Target, the bacterial pyrroloquinoline quinone biosynthesis protein PqqD: MLNKKLKLSPSVLKRFEPSVGYCFYNARNKACINTDYTSGTIVAALDGTLSVKEVLDILLENNKDVSSETLKEKLVNIFETLLKEEFLDEID

Starting antibody Fv: VH: QVQLKESGPDLVQPSQTLSLTCTVSGFSLTSYSVHWVRQPPGKGLEWVGTLRVDGSEYYNSALKSRLSISRDTSKNQVFLKLSSLETEDTAMYYCTRLFVPYIFVAYFDYWGQGTSVTVSS VL: DIQMTQTTSSLSASLGDRVTFSCRASQDIDNDLNWYQQKPDGTVKLLIFYAYVLESGVPSRFSGSGSGTDYSLTIANLEQEDFATYFCQQDYNLPWTFGSGTKLEIK

Backbone model:
Amino acid sequence: MLNKKLKLSPSVLKRFEPSVGYCFYNARNKACINTDYTSGTIVAALDGTLSVKEVLDILLENNKDVSSETLKEKLVNIFETLLKEEFLDEID
Amino acid sequence: QVQLKESGPDLVQPSQTLSLTCTVSGFSLTSYSVHWVRQPPGKGLEWVGTLRVDGSEYYNSALKSRLSISRDTSKNQVFLKLSSLETEDTAMYYCTRLFVPYIFVAYFDYWGQGTSVTVSS
Amino acid sequence: DIQMTQTTSSLSASLGDRVTFSCRASQDIDNDLNWYQQKPDGTVKLLIFYAYVLESGVPSRFSGSGSGTDYSLTIANLEQEDFATYFCQQDYNLPWTFGSGTKLEIK
Repeated sequence: MLNKKLKLSPSVLKRFEPSVGYCFYNARNKACINTDYTSGTIVAALDGTLSVKEVLDILLENNKDVSSETLKEKLVNIFETLLKEEFLDEID
Repeated sequence: QVQLKESGPDLVQPSQTLSLTCTVSGFSLTSYSVHWVRQPPGKGLEWVGTLRVDGSEYYNSALKSRLSISRDTSKNQVFLKLSSLETEDTAMYYCTRLFVPYIFVAYFDYWGQGTSVTVSS
Repeated sequence: DIQMTQTTSSLSASLGDRVTFSCRASQDIDNDLNWYQQKPDGTVKLLIFYAYVLESGVPSRFSGSGSGTDYSLTIANLEQEDFATYFCQQDYNLPWTFGSGTKLEIK
């Protein structure tokens, strides 16, 4: 996972909801997810230029009270889920 | 229809190795991590460890030297091995699924029924 | 490690009562606080995550509140099925840790 570069799938439509965060709709499989602001901002910004490791390092720099092992656990889990549901694409 | 079920011996002797199996259905082990949690009699729950979805391991430091967690993703099985057993390892052992809806939020959304393990001479 | 403290080991209450469970973290955990129900047979079920969000299928008589280091679970209008042990757990930092639990007993 950490060496992968991820991109928001072009089939995904996003909407910002002020009281909730983001709503993502995948037109290819008709799946829908809701995220908080932070997660939605990160997911929406994925364009294939950063590896998962680089995303993790940026998050750790901005969240110094959270351990690397904790954030890695959460990040790897949510990104694998989003890949399986085709909200994210892996870039070679 | 997410399900987890623990299996293994109910009675083991000190110094032996405990081997437990968690069999899962309704999800892929490559998409969700499974964690082991144990509860000694009359006590609270203790997080034991996990094999992450990418195959990397993370263990409770108190158990790390005796613990090995592995998986067979094709058989939907997660394995726990705990060596050099002590009577203090007597507990109910659970496997449970981690769900991460948001980058900073995680919880155990599905639990196995638990399996009771007694370490006694 | 973050210690989770549930100072009350048991509570007694009657059907229809309202009860509140307390949980304290040894540091600010930014609402990364989950509540679980453990039935007498040992089965465990998630009730609440992120301090106050109800898991799907959990009755609305359950609610969570709190912030920082102090968190609470409330059950209104107790039913027979609610007599169980309740655990808090933090997901702020590994190792994830649990409170010792509060057993709710019928009066």

The site was largely helical, centred on the PqqD stretch from E69 to T81, with the D65–S67 loop and a patch around S39 and I42 nearby. All structures and outcomes were computational predictions, not experimental measurements. Numbering runs sequentially along each chain, not by an antibody scheme. Antibody residues are labelled heavy-chain or light-chain, and unlabelled residues belong to PqqD.

The first candidate swapped D to N at light-chain position 32, where the aspartate had formed a salt bridge with K74. The modelled interface improved, and the swap was carried forward. Asparagine only grazed K74, while heavy-chain S31 gained a backbone hydrogen bond to T81. Light-chain D91 also paired with K74 in the starting design, so a second acid may have been unnecessary.

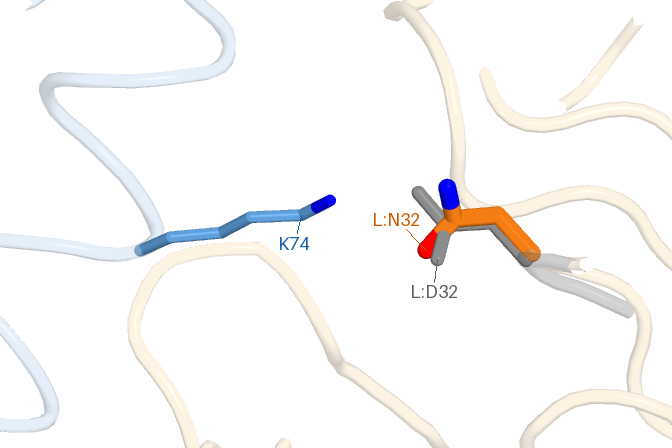
D to N at light-chain position 32 beside K74, with the old side chain gray, the new one orange and target residues blue. Here and below, any dashes link polar atoms that lie close in one sampled model; the text follows the consensus of the predictions, so the two can differ.

The next swap was I to Q at heavy-chain position 103, in CDR-H3. Isoleucine had packed against S39, I42, L75 and I78, with a backbone hydrogen bond to S39. The candidate scored far below the best design so far. No reliable binding pose emerged, probably because a polar amide was poorly suited to this mostly hydrophobic patch.

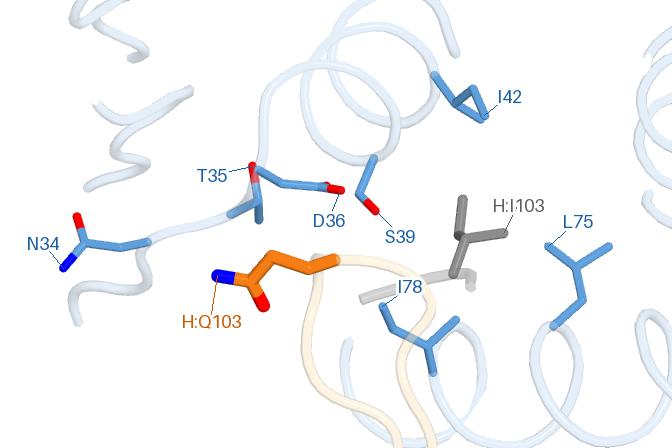
I to Q at heavy-chain position 103, overlaid on the earlier pose near S39, I42, L75 and I78.

In CDR-L3, N to S at light-chain position 93 replaced a residue that hydrogen-bonded to T70 and the backbones of D65 and S67. The swap was predicted to weaken binding greatly, and the pose was uncertain. Serine's shorter side chain and single hydroxyl probably could not reproduce the amide's network.

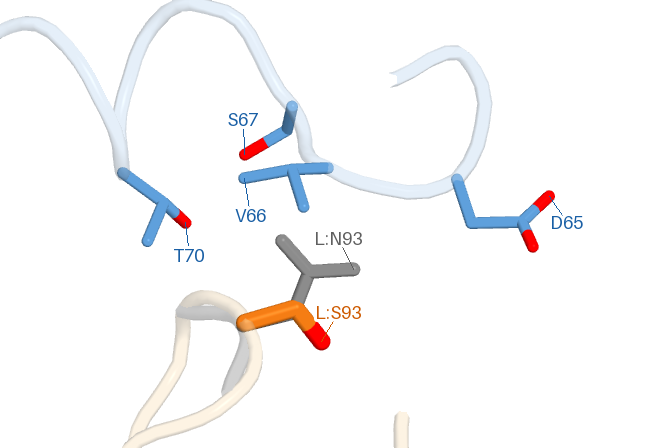
N to S at light-chain position 93, overlaid on the earlier pose near D65, S67 and T70.

R to E at heavy-chain position 52 reversed a charge. Arginine had formed a salt bridge with E73 and a hydrogen bond to the E69 backbone, while lying against the like-charged K72. The modelled interface deteriorated sharply, with no dependable pose. Repulsion between the new acid and E69 and E73 was a plausible cause.

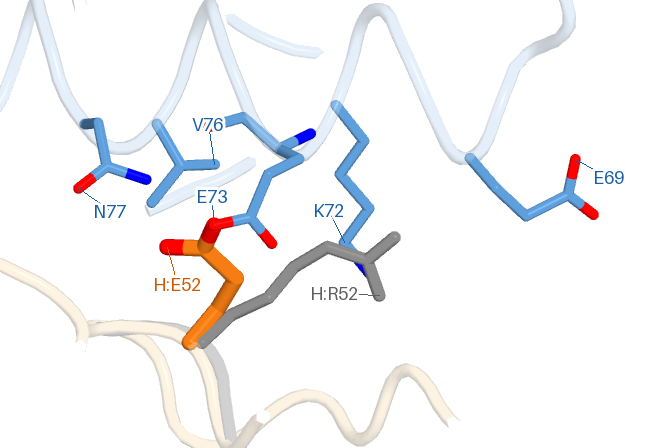
R to E at heavy-chain position 52, overlaid on the earlier pose near E69, K72 and E73.

Another candidate carried V to W at heavy-chain position 105, where valine had only brushed K74. A large reduction in affinity was expected. Tryptophan made no more contact than valine, and heavy-chain V100 lost its packing on I78. The bulky ring may have disturbed the shape of CDR-H3.

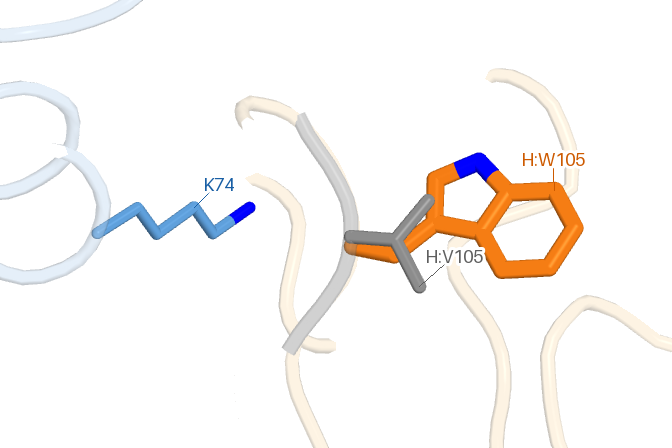
V to W at heavy-chain position 105, beside K74.

Two swaps came together: S to K at heavy-chain position 31 and D to N at heavy-chain position 54. The serine's backbone had hydrogen-bonded to T81, and the aspartate had rested on V76. This candidate scored far below the best design so far. Both swaps made the antibody more positive, but the pose was unresolved and neither effect could be separated.

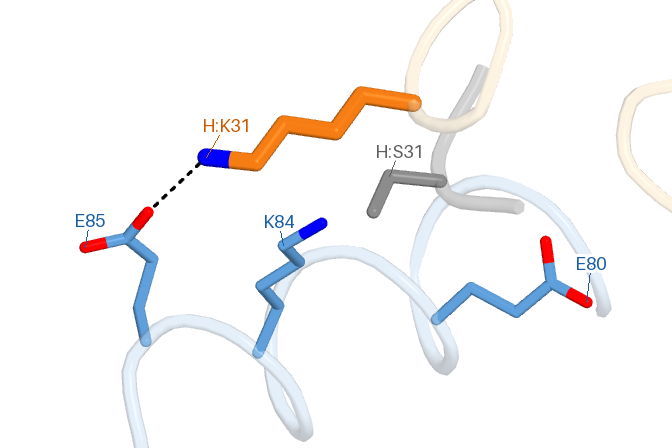
S to K at heavy-chain position 31, near E80, K84 and E85.

F to D at heavy-chain position 104 removed a ring that had packed on T38, N63 and L71, beside a backbone hydrogen bond to K74. Binding was predicted to weaken substantially. The bond to K74 survived, but the aspartate lay near the like-charged D36. Heavy-chain I103 lost its packing on I42 and I78, and heavy-chain S31 its bond to T81. Repulsion and lost hydrophobic contact probably both contributed.

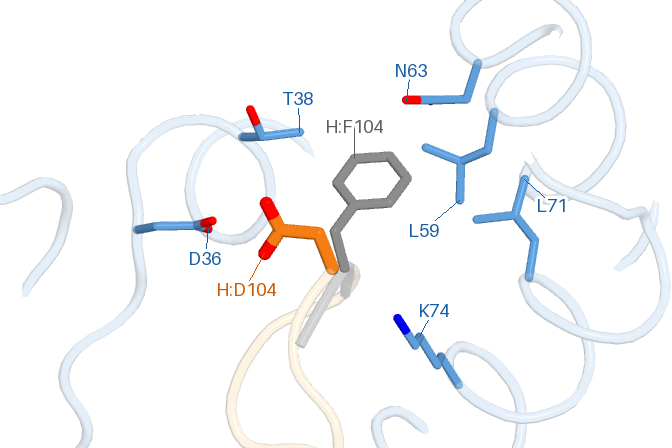
F to D at heavy-chain position 104, near D36, T38, N63, L71 and K74.

The swap S to I at heavy-chain position 33 altered a residue that hydrogen-bonded to E73 and N77, the latter through its backbone as well. The modelled interface deteriorated. Isoleucine merely packed on E73, heavy-chain V53 lost contact with V76 and E80, and heavy-chain S31 lost its bond to T81. A small hydroxyl apparently suited this polar spot better than a branched hydrocarbon.

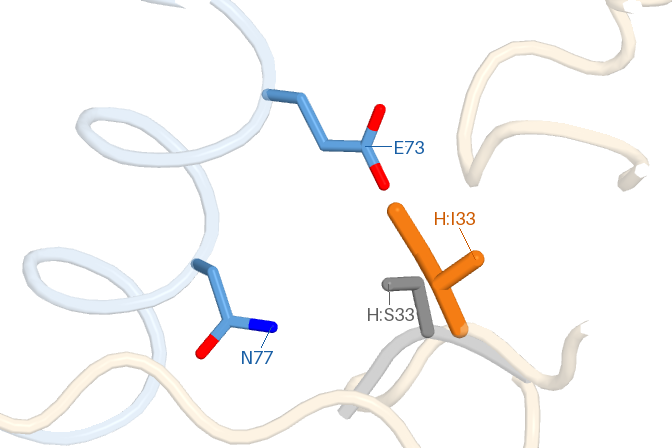
S to I at heavy-chain position 33, beside E73 and N77.

D to Y at heavy-chain position 54 was tried alone, replacing the aspartate that rested on V76. The candidate scored about level with the best design so far and was not kept. Tyrosine packed on M1 and V76, and heavy-chain R52 no longer lay close to K72, but heavy-chain S31 lost its bond to T81. These changes may have cancelled out.

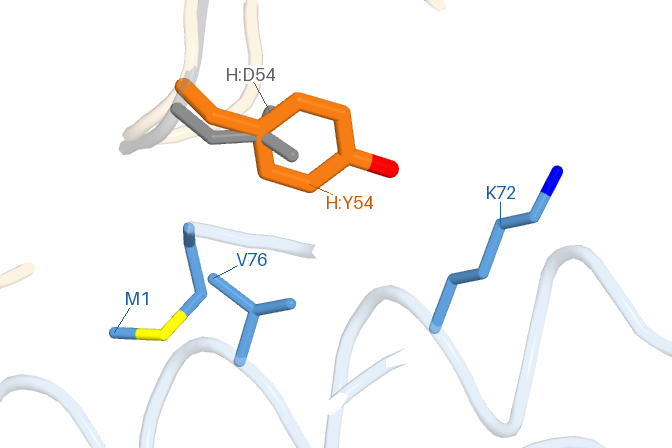
D to Y at heavy-chain position 54, near M1, K72 and V76.

With P to I at heavy-chain position 101, the replaced proline had made only glancing contact with I78. The swap was expected to reduce affinity greatly. Isoleucine found no stable partner on PqqD. Direct contacts did not explain so large an effect, although proline's rigid backbone may have held CDR-H3 in shape.

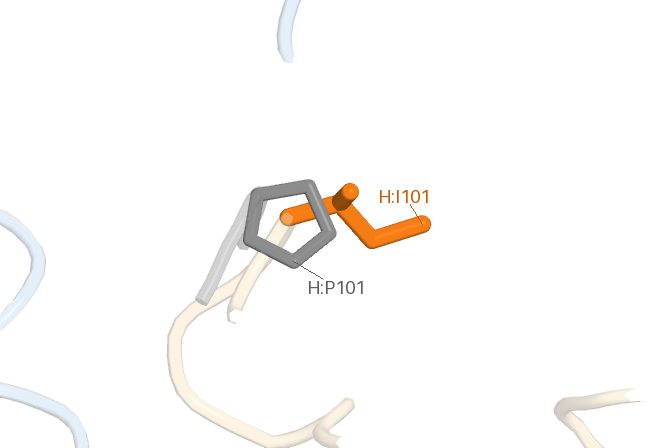
P to I at heavy-chain position 101, with no target residue near enough to draw.

L to V at heavy-chain position 98 shortened a side chain that had packed on E73. Predicted binding was essentially unchanged, and leucine was retained. Valine only skimmed E73 and N77. Heavy-chain R52 gained packing on E69 and heavy-chain D54 a salt bridge with K72, perhaps offsetting the looser fit and the loss of the bond from heavy-chain S31 to T81.

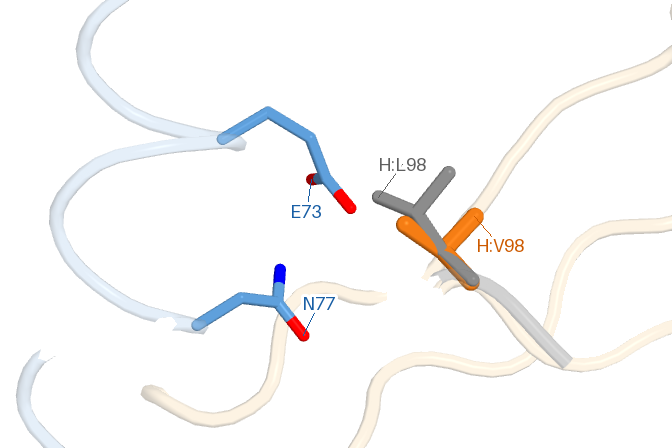
L to V at heavy-chain position 98, beside E73 and N77.

I to L at heavy-chain position 103 placed an isomer where isoleucine had contacted S39, I42, L75 and I78. The candidate scored below the best design so far. Leucine kept the backbone bond to S39 and most of the packing, but missed I78. Taken with the glutamine result, this suggested that the patch selected for shape as well as hydrophobicity.

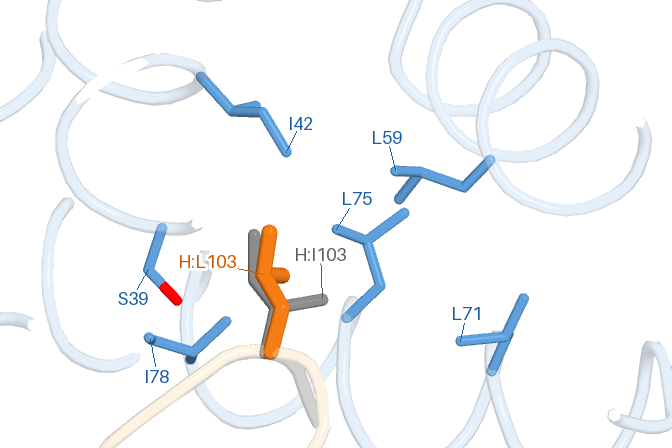
I to L at heavy-chain position 103, among S39, I42, L75 and I78.

One candidate combined T to K at heavy-chain position 30 with V to T at heavy-chain position 100. The original threonine had grazed E80 and K84, and the valine had packed on K74, N77 and I78. The pair was predicted to weaken binding. Lysine scarcely reached E80. The new threonine still packed on K74 and N77 and hydrogen-bonded to N77 and the I78 backbone, but no longer packed on I78. N77 also gained a bond to the heavy-chain L98 backbone and lost one to heavy-chain S33. The new bonds may not have repaid these losses, though neither swap was isolated.

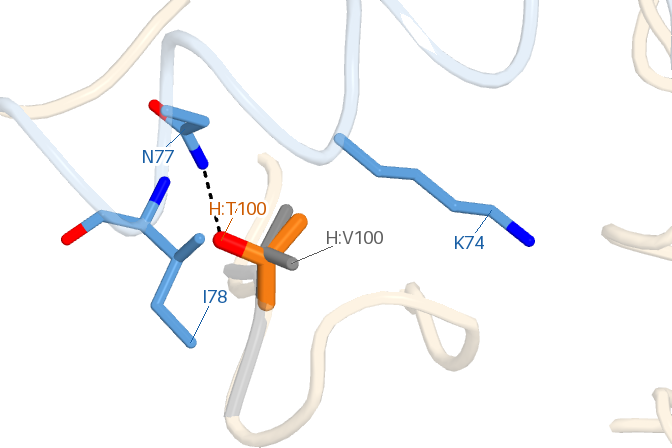
V to T at heavy-chain position 100, beside K74, N77 and I78.

L to N at heavy-chain position 98 was paired with L to H at light-chain position 94. The former leucine had packed on E73, and the latter on E69 and T70, with a backbone bond to T70. The modelled interface deteriorated severely, and the antibody could not be placed with confidence. Losing nonpolar packing along the helix may have been responsible, at either position or both.

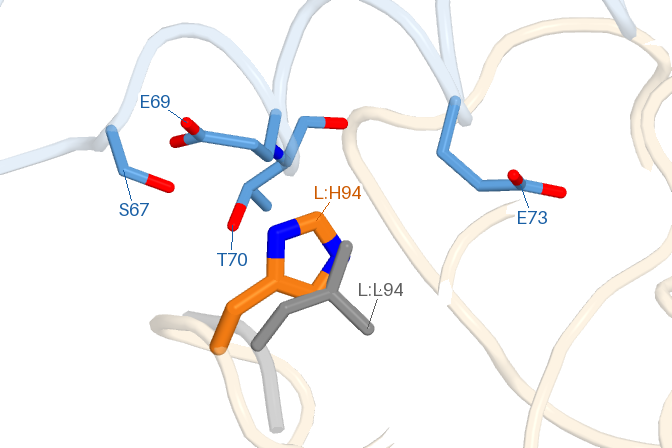
L to H at light-chain position 94, overlaid on the earlier pose near E69, T70 and E73.

R to S at heavy-chain position 52 came with N to D at light-chain position 31. Arginine had bonded to E73 and the E69 backbone while lying against K72, whereas asparagine had no lasting target contact. The candidate scored above the best design so far, and both swaps were carried forward. Serine hydrogen-bonded to E73, heavy-chain D54 gained a salt bridge with K72, and heavy-chain Y58 gained packing on E73. The light-chain aspartate formed no stable contact. A small neutral residue may have relieved repulsion with K72 without opposing E69 and E73 as glutamate would, but the gain could be assigned only to the pair.

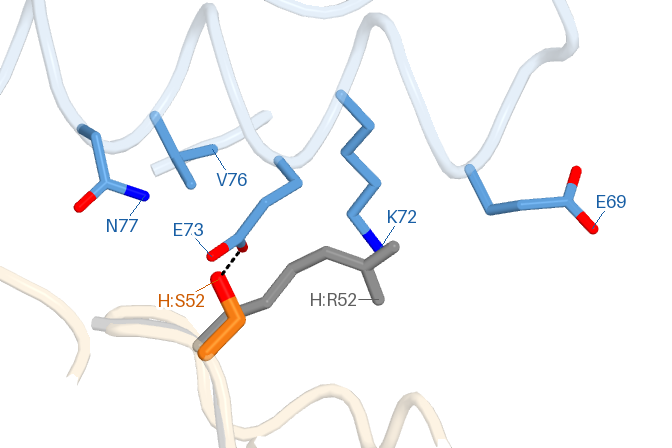
R to S at heavy-chain position 52, near E69, K72 and E73.

V to R at heavy-chain position 100 replaced the compact side chain nestled against K74, N77 and I78. Affinity was expected to fall steeply, and no trustworthy pose was found. A long, positive side chain probably fitted poorly in this space beside K74.

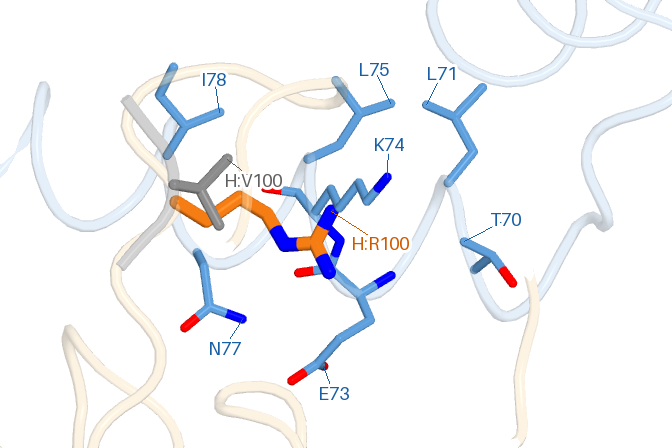
V to R at heavy-chain position 100, overlaid on the earlier pose near K74, N77 and I78.

F to L at heavy-chain position 104 replaced the ring lying on T38, N63 and L71, whose residue also made a backbone bond to K74. The swap was predicted to strengthen binding and was kept. Leucine packed only on N63 and preserved the bond to K74, while heavy-chain I103 gained contact with L59. Unlike aspartate, a smaller nonpolar residue may have let its neighbour settle further into the hydrophobic patch.

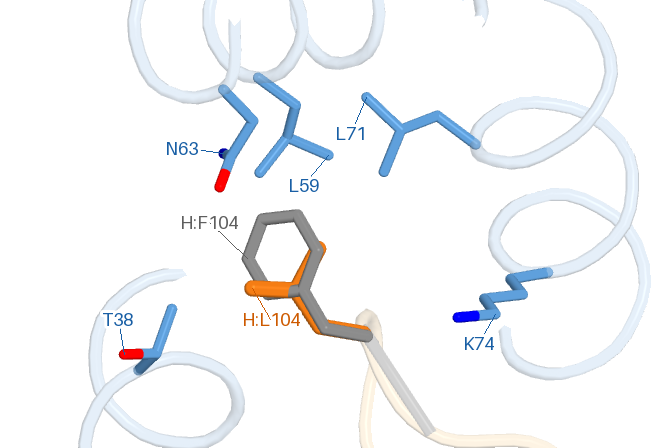
F to L at heavy-chain position 104, near T38, L59, N63, L71 and K74.

S to E at heavy-chain position 56 was combined with N to L at light-chain position 93. Serine had hydrogen-bonded to K72, and asparagine had bonded to D65, S67 and T70 while packing on V66. The candidate scored far below the best design so far and lacked a credible pose. Leucine could not supply the amide's hydrogen bonds, consistent with the earlier serine result there, but the glutamate may also have contributed.

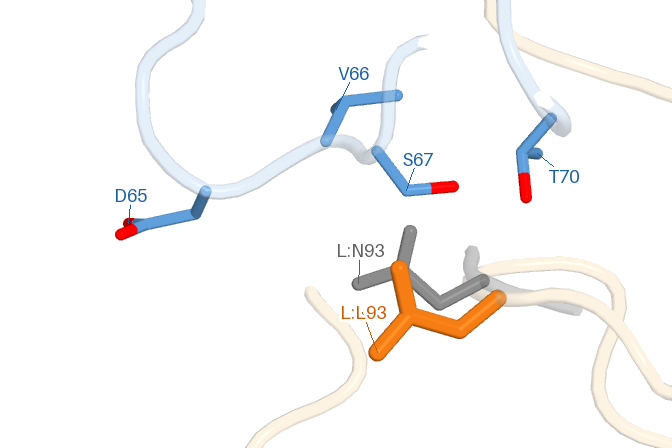
N to L at light-chain position 93, overlaid on the earlier pose near D65, V66, S67 and T70.

The best design overall carried R to S at heavy-chain position 52, F to L at heavy-chain position 104, N to D at light-chain position 31 and D to N at light-chain position 32. It scored far above the starting antibody, with a confidently modelled interface.

Final design: VH: QVQLKESGPDLVQPSQTLSLTCTVSGFSLTSYSVHWVRQPPGKGLEWVGTLSVDGSEYYNSALKSRLSISRDTSKNQVFLKLSSLETEDTAMYYCTRLFVPYILVAYFDYWGQGTSVTVSS VL: DIQMTQTTSSLSASLGDRVTFSCRASQDIDDNLNWYQQKPDGTVKLLIFYAYVLESGVPSRFSGSGSGTDYSLTIANLEQEDFATYFCQQDYNLPWTFGSGTKLEIK

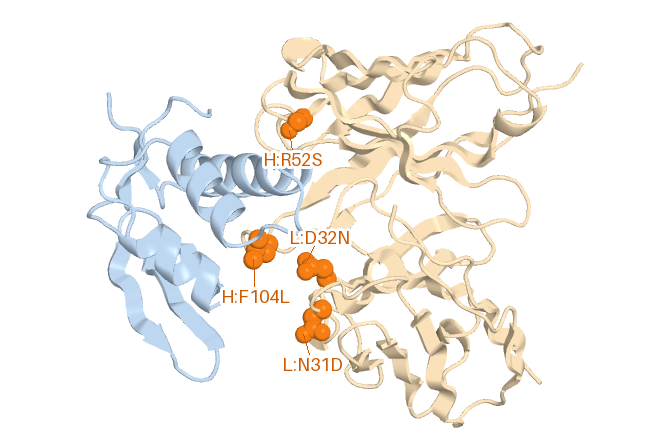
The final complex, with PqqD pale blue, the antibody pale orange and side chains differing from the start as orange spheres.

Overall, the predictions favored a closely fitted, nonpolar CDR-H3. Heavy-chain position 103 did best with isoleucine against I42, L59, L75 and I78, supported by a compact valine at heavy-chain position 100, proline at 101, leucine at 104 and valine at 105. Around it, the models favored short polar side chains: light-chain N93 for D65, S67 and T70, and heavy-chain S33 for E73 and N77. In the best design, heavy-chain H35 and S52 also hydrogen-bonded to E73, while heavy-chain D54 paired with K72 and light-chain D91 with K74. The predictions disfavored acids facing E69, E73 or D36, a polar residue in the hydrophobic patch, extra bulk at heavy-chain positions 100 and 105, and loss of the side-chain hydrogen bonds at heavy-chain position 33 or light-chain position 93.